The target is an ABM domain-containing protein from Pseudomonadota.

Target sequence: MDGREDMSKGAFVVIAEFRVKPDAMDAFLDAARDDARHSVQDEPGCQQFDVVRPETGNNVVFYEVYDDRQAFDDHLKTPHLDRFREAFPALIEEELPVRFLNRQWL

Starting nanobody, numbered sequentially along the chain: EVQLVESGGGLVQPGGSLTLSCAASGSTFIFNLMAWYRQAPGKKRELVAGITAGGRTKYMDSVKGRFTISRDNAKNSVYLQMNSLRAEDTAVYYCTASVTYSYKGPESAYWGQGTLVTVSS

Co-folded model of the target and the binder:
Amino acid sequence: MDGREDMSKGAFVVIAEFRVKPDAMDAFLDAARDDARHSVQDEPGCQQFDVVRPETGNNVVFYEVYDDRQAFDDHLKTPHLDRFREAFPALIEEELPVRFLNRQWL
Amino acid sequence: EVQLVESGGGLVQPGGSLTLSCAASGSTFIFNLMAWYRQAPGKKRELVAGITAGGRTKYMDSVKGRFTISRDNAKNSVYLQMNSLRAEDTAVYYCTASVTYSYKGPESAYWGQGTLVTVSS
Repeated sequence: MDGREDMSKGAFVVIAEFRVKPDAMDAFLDAARDDARHSVQDEPGCQQFDVVRPETGNNVVFYEVYDDRQAFDDHLKTPHLDRFREAFPALIEEELPVRFLNRQWL
Repeated sequence: EVQLVESGGGLVQPGGSLTLSCAASGSTFIFNLMAWYRQAPGKKRELVAGITAGGRTKYMDSVKGRFTISRDNAKNSVYLQMNSLRAEDTAVYYCTASVTYSYKGPESAYWGQGTLVTVSS
């Protein structure tokens, strides 16, 4: 096999960020883990889905990498994203704007 | 620029039906959420119905069974079929489209100009 596609170019990156209620962090991270795990496991076009936090505060950031825009559009139709959408609104104070980016190189 | 263009509002008798339509232009994205809100005179704006890119729907209790939201991802459009209309459904209806995951990200939502629905007995 000639290997996988060149992951250093053309990737479509999505950054999402949430301000989580102080007493809801464990529940939020559990819901986020379910979405992240199934995204990588069940979506051929999802290369990476990191759930990360700033060093301080109650924000959580998703760093998501897809093969292209179509792969992200496919992600939007998944049952695991729908489960996350139902679970998290009660756990957050605010959802920040989503950013769409094109990876230039690794 | 993303623009939402609404149509289909008007005057209808109680028990009647209307279909609201909204098309999003200026984006090649499929929006994560599309929704209809309404605001009656003297009342707070409220979510009527929402639909995800995958087709999952949510409705306010008072419209369940009477209203149906649908979307056409290829046309970047959302529709609200309103049946069995009542006087209390009178309001300005607003179409929204958002890239955010939830309804709690208003800064990421695009809003239409609103279309008036009047249910007159």

All structures and effects on binding described here are computed, and none has been measured in an experiment.

The first candidate, Y101K in the binder's CDR3, ranks about level with the start, which stays the best design so far. The tyrosine lies against target F18, L81 and F88 and hydrogen-bonds to E64. Lysine keeps L81, F88 and a backbone hydrogen bond to target E95, exchanges F18 for F84, and forms a salt bridge with E64. Its long stem and charged tip plausibly stand in for the ring and hydroxyl.

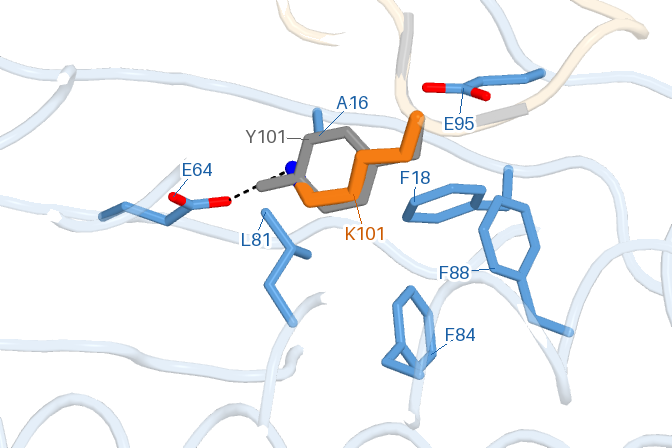
Y101K, with the old side chain in gray, the new one in orange, and target residues including F18, E64, L81 and F88 in blue. Dashes in these pictures mark polar contacts in a single prediction; the discussion ignores those that don't recur across predictions.

With Y101V, predicted affinity is lower than for the start. The model cannot place this variant reliably, so its contacts are unknown. Valine is hydrophobic but probably too short to reach the surface that both tyrosine and lysine cover.

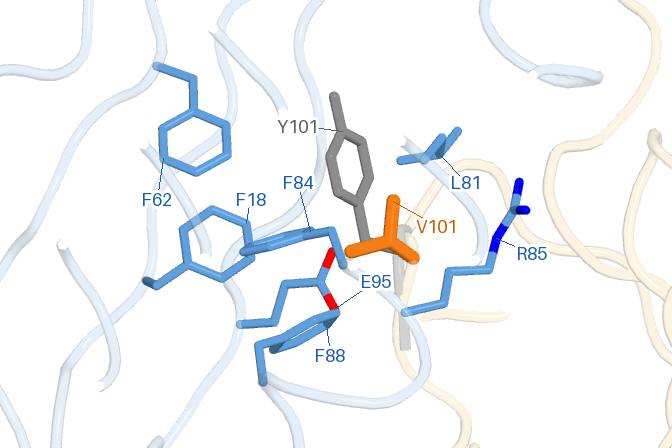
Y101V among target residues F18, L81, F84 and F88.

S102K ranks lower than the start. The binder's serine touches target F88 and hydrogen-bonds to E95 through both backbone and side chain. No dependable binding geometry emerges for lysine, which may be too long for a spot suited to a small hydroxyl group.

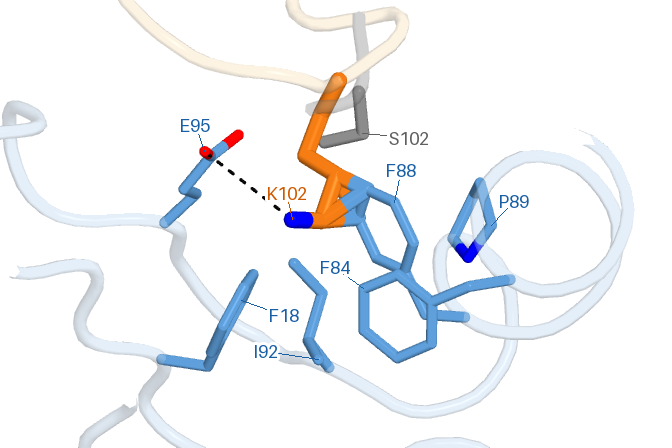
S102K beside target F88, P89, I92 and E95.

S102F is also a poorer predicted binder, and its placement is uncertain. An aromatic ring might seem a good partner for target F88, but it gives up the hydroxyl that bonds to E95 and may crowd the loop.

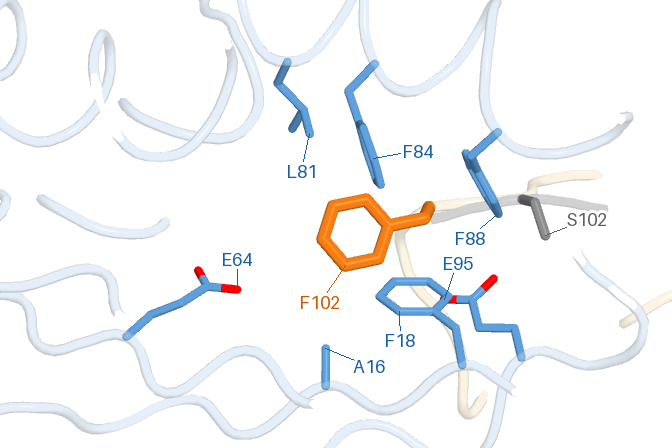
S102F with target F18, F84, F88 and E95.

Y101G is less likely to bind than the start, by the model, which finds no convincing arrangement for the complex. Glycine removes the side chain that meets the target's hydrophobic patch, and it may also loosen CDR3.

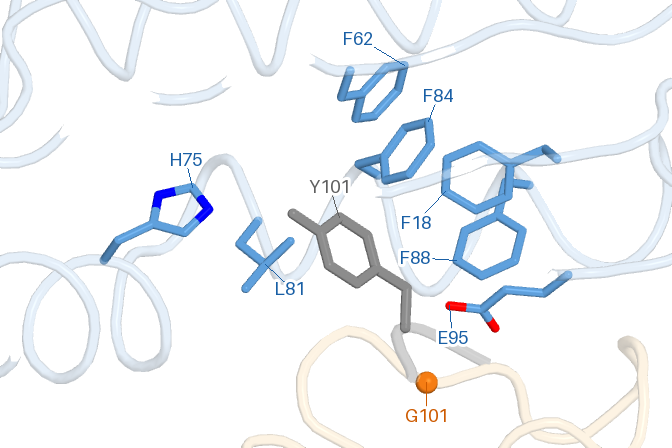
Y101G near target F18, L81, F88 and E95.

T52S, in CDR2, ranks higher and becomes the best design so far. Threonine only rests against target R85, whereas serine keeps that contact and adds a hydrogen bond to it. Dropping the methyl group may let the hydroxyl turn toward the arginine.

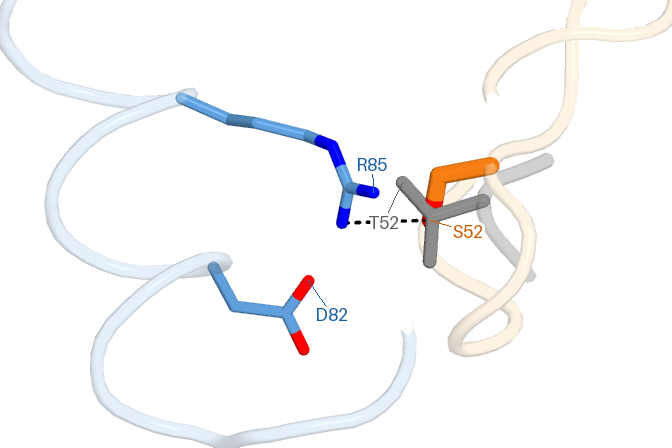
T52S next to target D82 and R85.

Y101G, now made alongside T52S, ranks far lower than the best design so far. In this background the tyrosine contacts target F18, F88 and V98, with its backbone bonded to E95. The glycine variant again cannot be placed with confidence, which suggests that the CDR2 gain does not make up for an empty position 101.

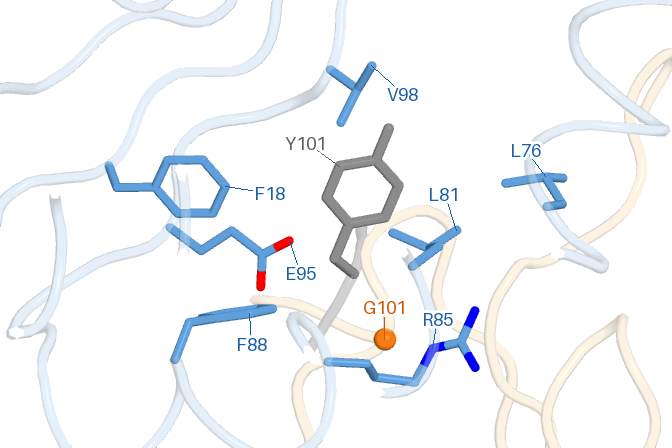
Y101G in the T52S background, with target F18, F88, E95 and V98.

F29E, in CDR1, is far inferior by the score. The phenylalanine lies against target R69, and although glutamate could in principle pair with that arginine, no trustworthy complex results. The ring's broad nonpolar face seems to matter more here than an opposite charge.

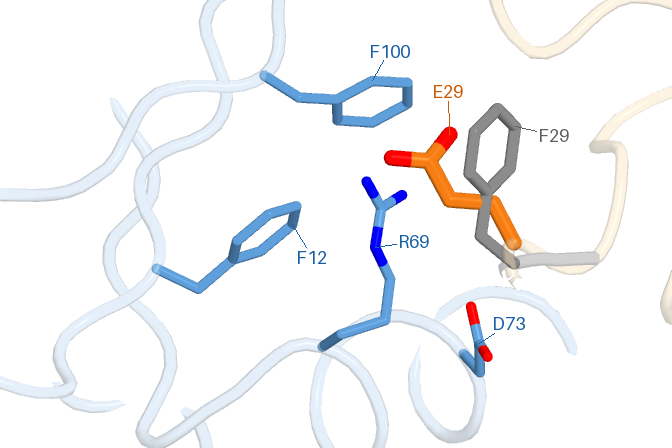
F29E overlaid on the earlier design's pose, with target F12, R69, D73 and F100.

G54V lowers predicted affinity. This CDR2 glycine only grazes target L76, K77 and R85, while valine settles against K77. Elsewhere, binder Y101 gains a backbone hydrogen bond to target R85, and binder K104 meets target I92. However, binder N32 and S52 lose their hydrogen bonds to R85, and binder I30 leaves target D73. The added bulk appears to shift the interface at a net cost.

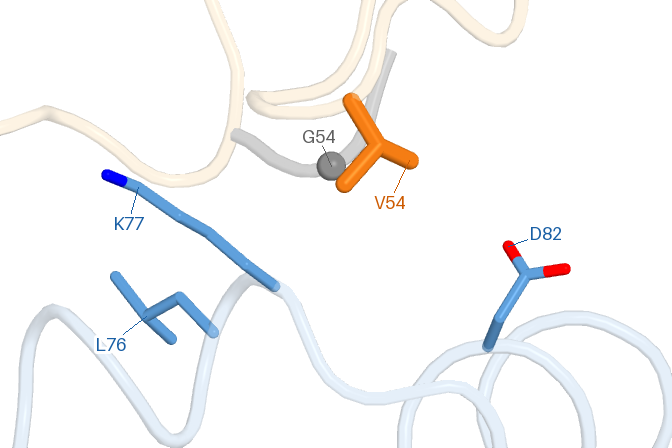
G54V facing target L76, K77 and D82.

G105N gives a better predicted binder and is carried forward with T52S. Glycine hardly reaches target E95, but asparagine hydrogen-bonds to its backbone. Binder Y101 also gains contact with E95, and binder K104 with target I92, so the new bond may help seat CDR3 as a whole.

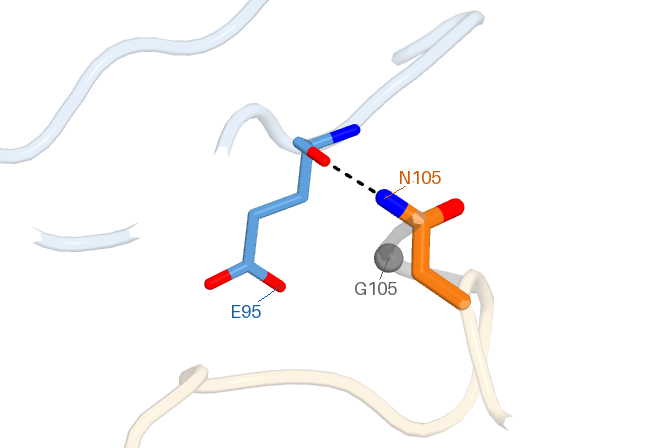
G105N alongside target E95.

N32W is much less likely to bind, by the model, than the T52S/G105N design. The CDR1 asparagine touches target L76 and hydrogen-bonds to R85. The tryptophan variant has no reliable placement. Its large ring cannot accept a hydrogen bond as the amide does, and probably does not fit against this helical surface.

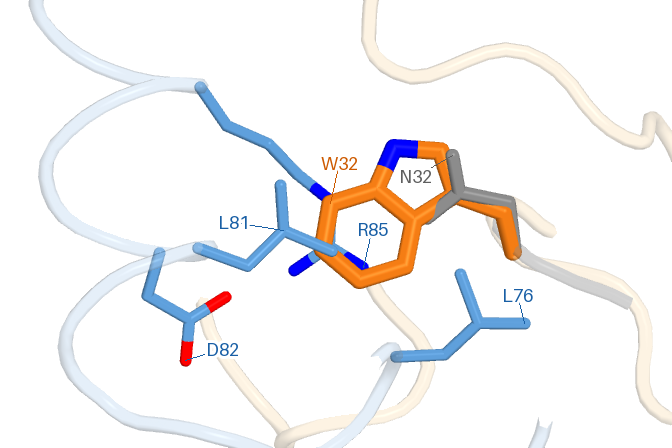
N32W superimposed on the earlier design's pose, with target L76, L81, D82 and R85.

I30R ranks far below the best design so far. The binder's isoleucine sits against target D73 and K77. Arginine makes a salt bridge with D73 but brings its positive charge close to K77. Binder S52 also loses its hydrogen bond to target R85, and binder Y101 its packing against target E95. Repulsion and these wider losses probably outweigh the new ion pair.

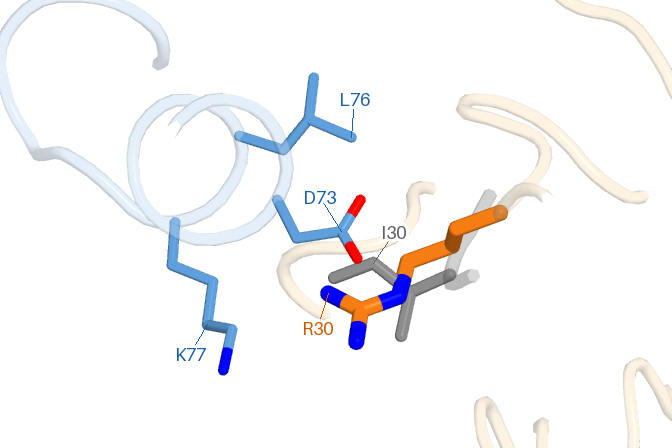
I30R near target D73, L76 and K77.

For S102E, predicted affinity is much lower, and the model settles on no credible complex. The mutation replaces the hydroxyl that bonds to target E95 with a like charge. Since lysine and phenylalanine also fare poorly here, the shared cause is more likely extra size or the missing hydroxyl than charge alone.

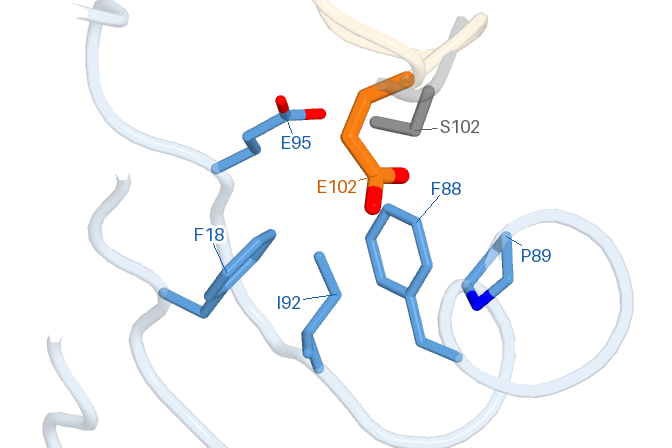
S102E laid over the earlier design's pose, with target F88, P89, I92 and E95.

T100V, in CDR3, is a far poorer predicted binder. Valine has nearly the shape of threonine and still touches target E95, though neighboring binder Y101 stops packing against that residue. The hydroxyl may help hold the loop's shape, but the contacts do not explain so large a drop.

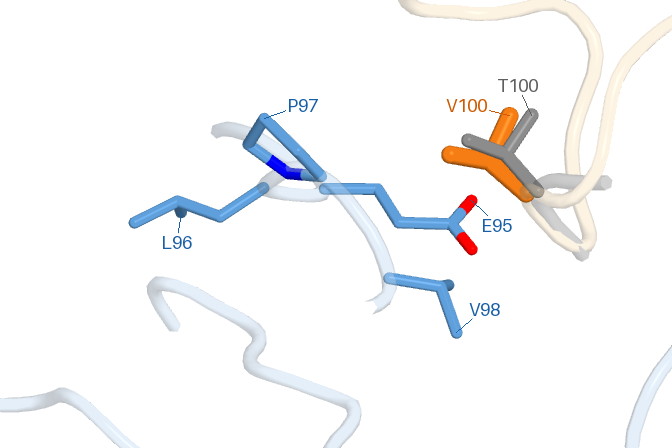
T100V beside target E95, L96, P97 and V98.

S52Y is far inferior by the score. In the best design so far, the serine hydrogen-bonds to target D82 and R85. Tyrosine still leans on R85 but makes neither bond, and binder Y101 loses packing against target L81 and E95. Together with the threonine comparison, this suggests that the site needs a hydroxyl on a very small side chain.

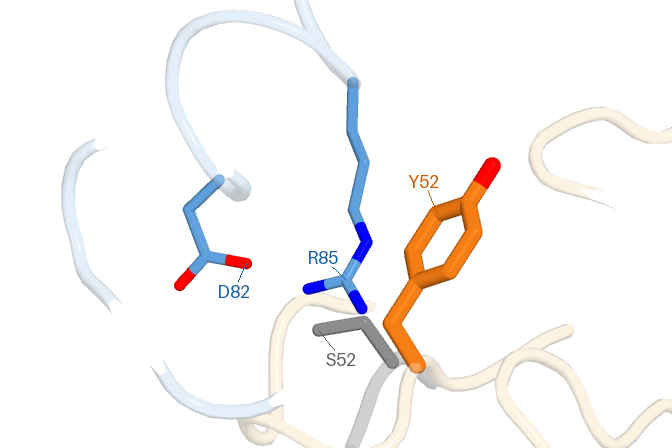
S52Y with target D82 and R85.

R56S, in CDR2, ranks far higher and is kept. Arginine touches target D82 and forms a salt bridge with E86, while serine retains only the D82 contact. Binder I30 gains a backbone hydrogen bond to target D73, and binder Y101 loses contact with target F18. Removing a long, flexible side chain may let the binder sit better against the helices, although these changes only partly account for the size of the gain.

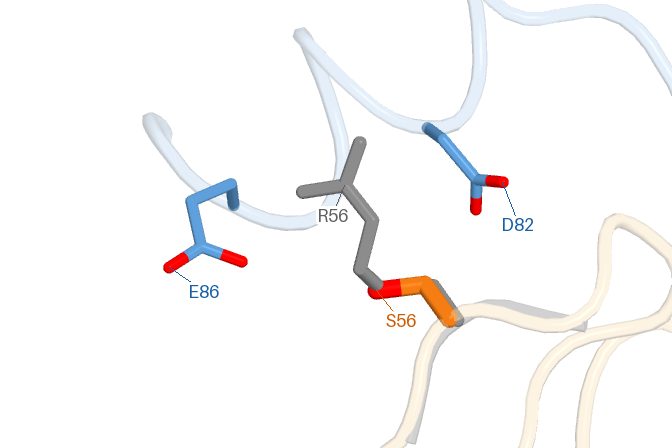
R56S next to target D82 and E86.

The best design overall is T52S/R56S/G105N, which ranks far higher than the start and has a confidently predicted interface.

Final sequence: EVQLVESGGGLVQPGGSLTLSCAASGSTFIFNLMAWYRQAPGKKRELVAGISAGGSTKYMDSVKGRFTISRDNAKNSVYLQMNSLRAEDTAVYYCTASVTYSYKNPESAYWGQGTLVTVSS

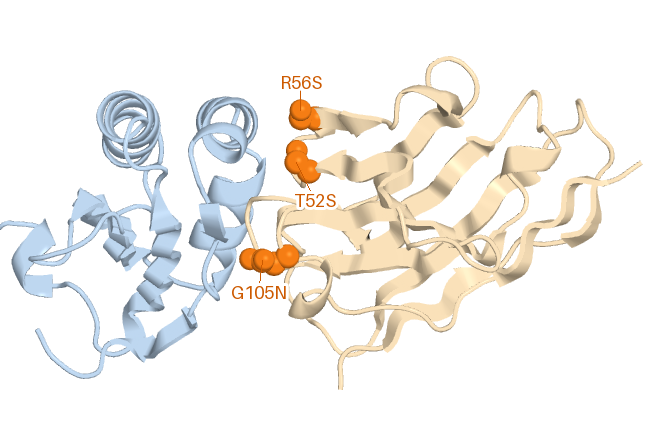
The whole final complex, with the target in pale blue, the binder in pale orange and the side chains of T52S/R56S/G105N as orange spheres.

The predictions favor a binder whose CDR3 covers the target's hydrophobic patch around L81, F88 and V98 while hydrogen-bonding to the strand residue E95. Binder position 101 needs reach: tyrosine serves, lysine does about as well, and valine and glycine fall short. Around it, the preferred residues are small and polar, with threonine at 100, serine at 102 and asparagine at 105.

Against the target's helices, the predictions favor nonpolar packing from binder F29 onto R69 and from binder I30 onto D73, L76 and K77. Compact polar side chains supply hydrogen bonds, from binder N32 to target R85 and from binder S52 to target D82 and R85. Glycine is preferred to valine at binder position 54, and serine to arginine at 56.

The changes to avoid in the binder are added bulk at 32, 52, 54 or 102, loss of the hydroxyl at 100, and charges placed at 29 or 30 merely because an opposite charge lies nearby. In these models, close fit and short hydrogen-bonding side chains appear to count for more than salt bridges.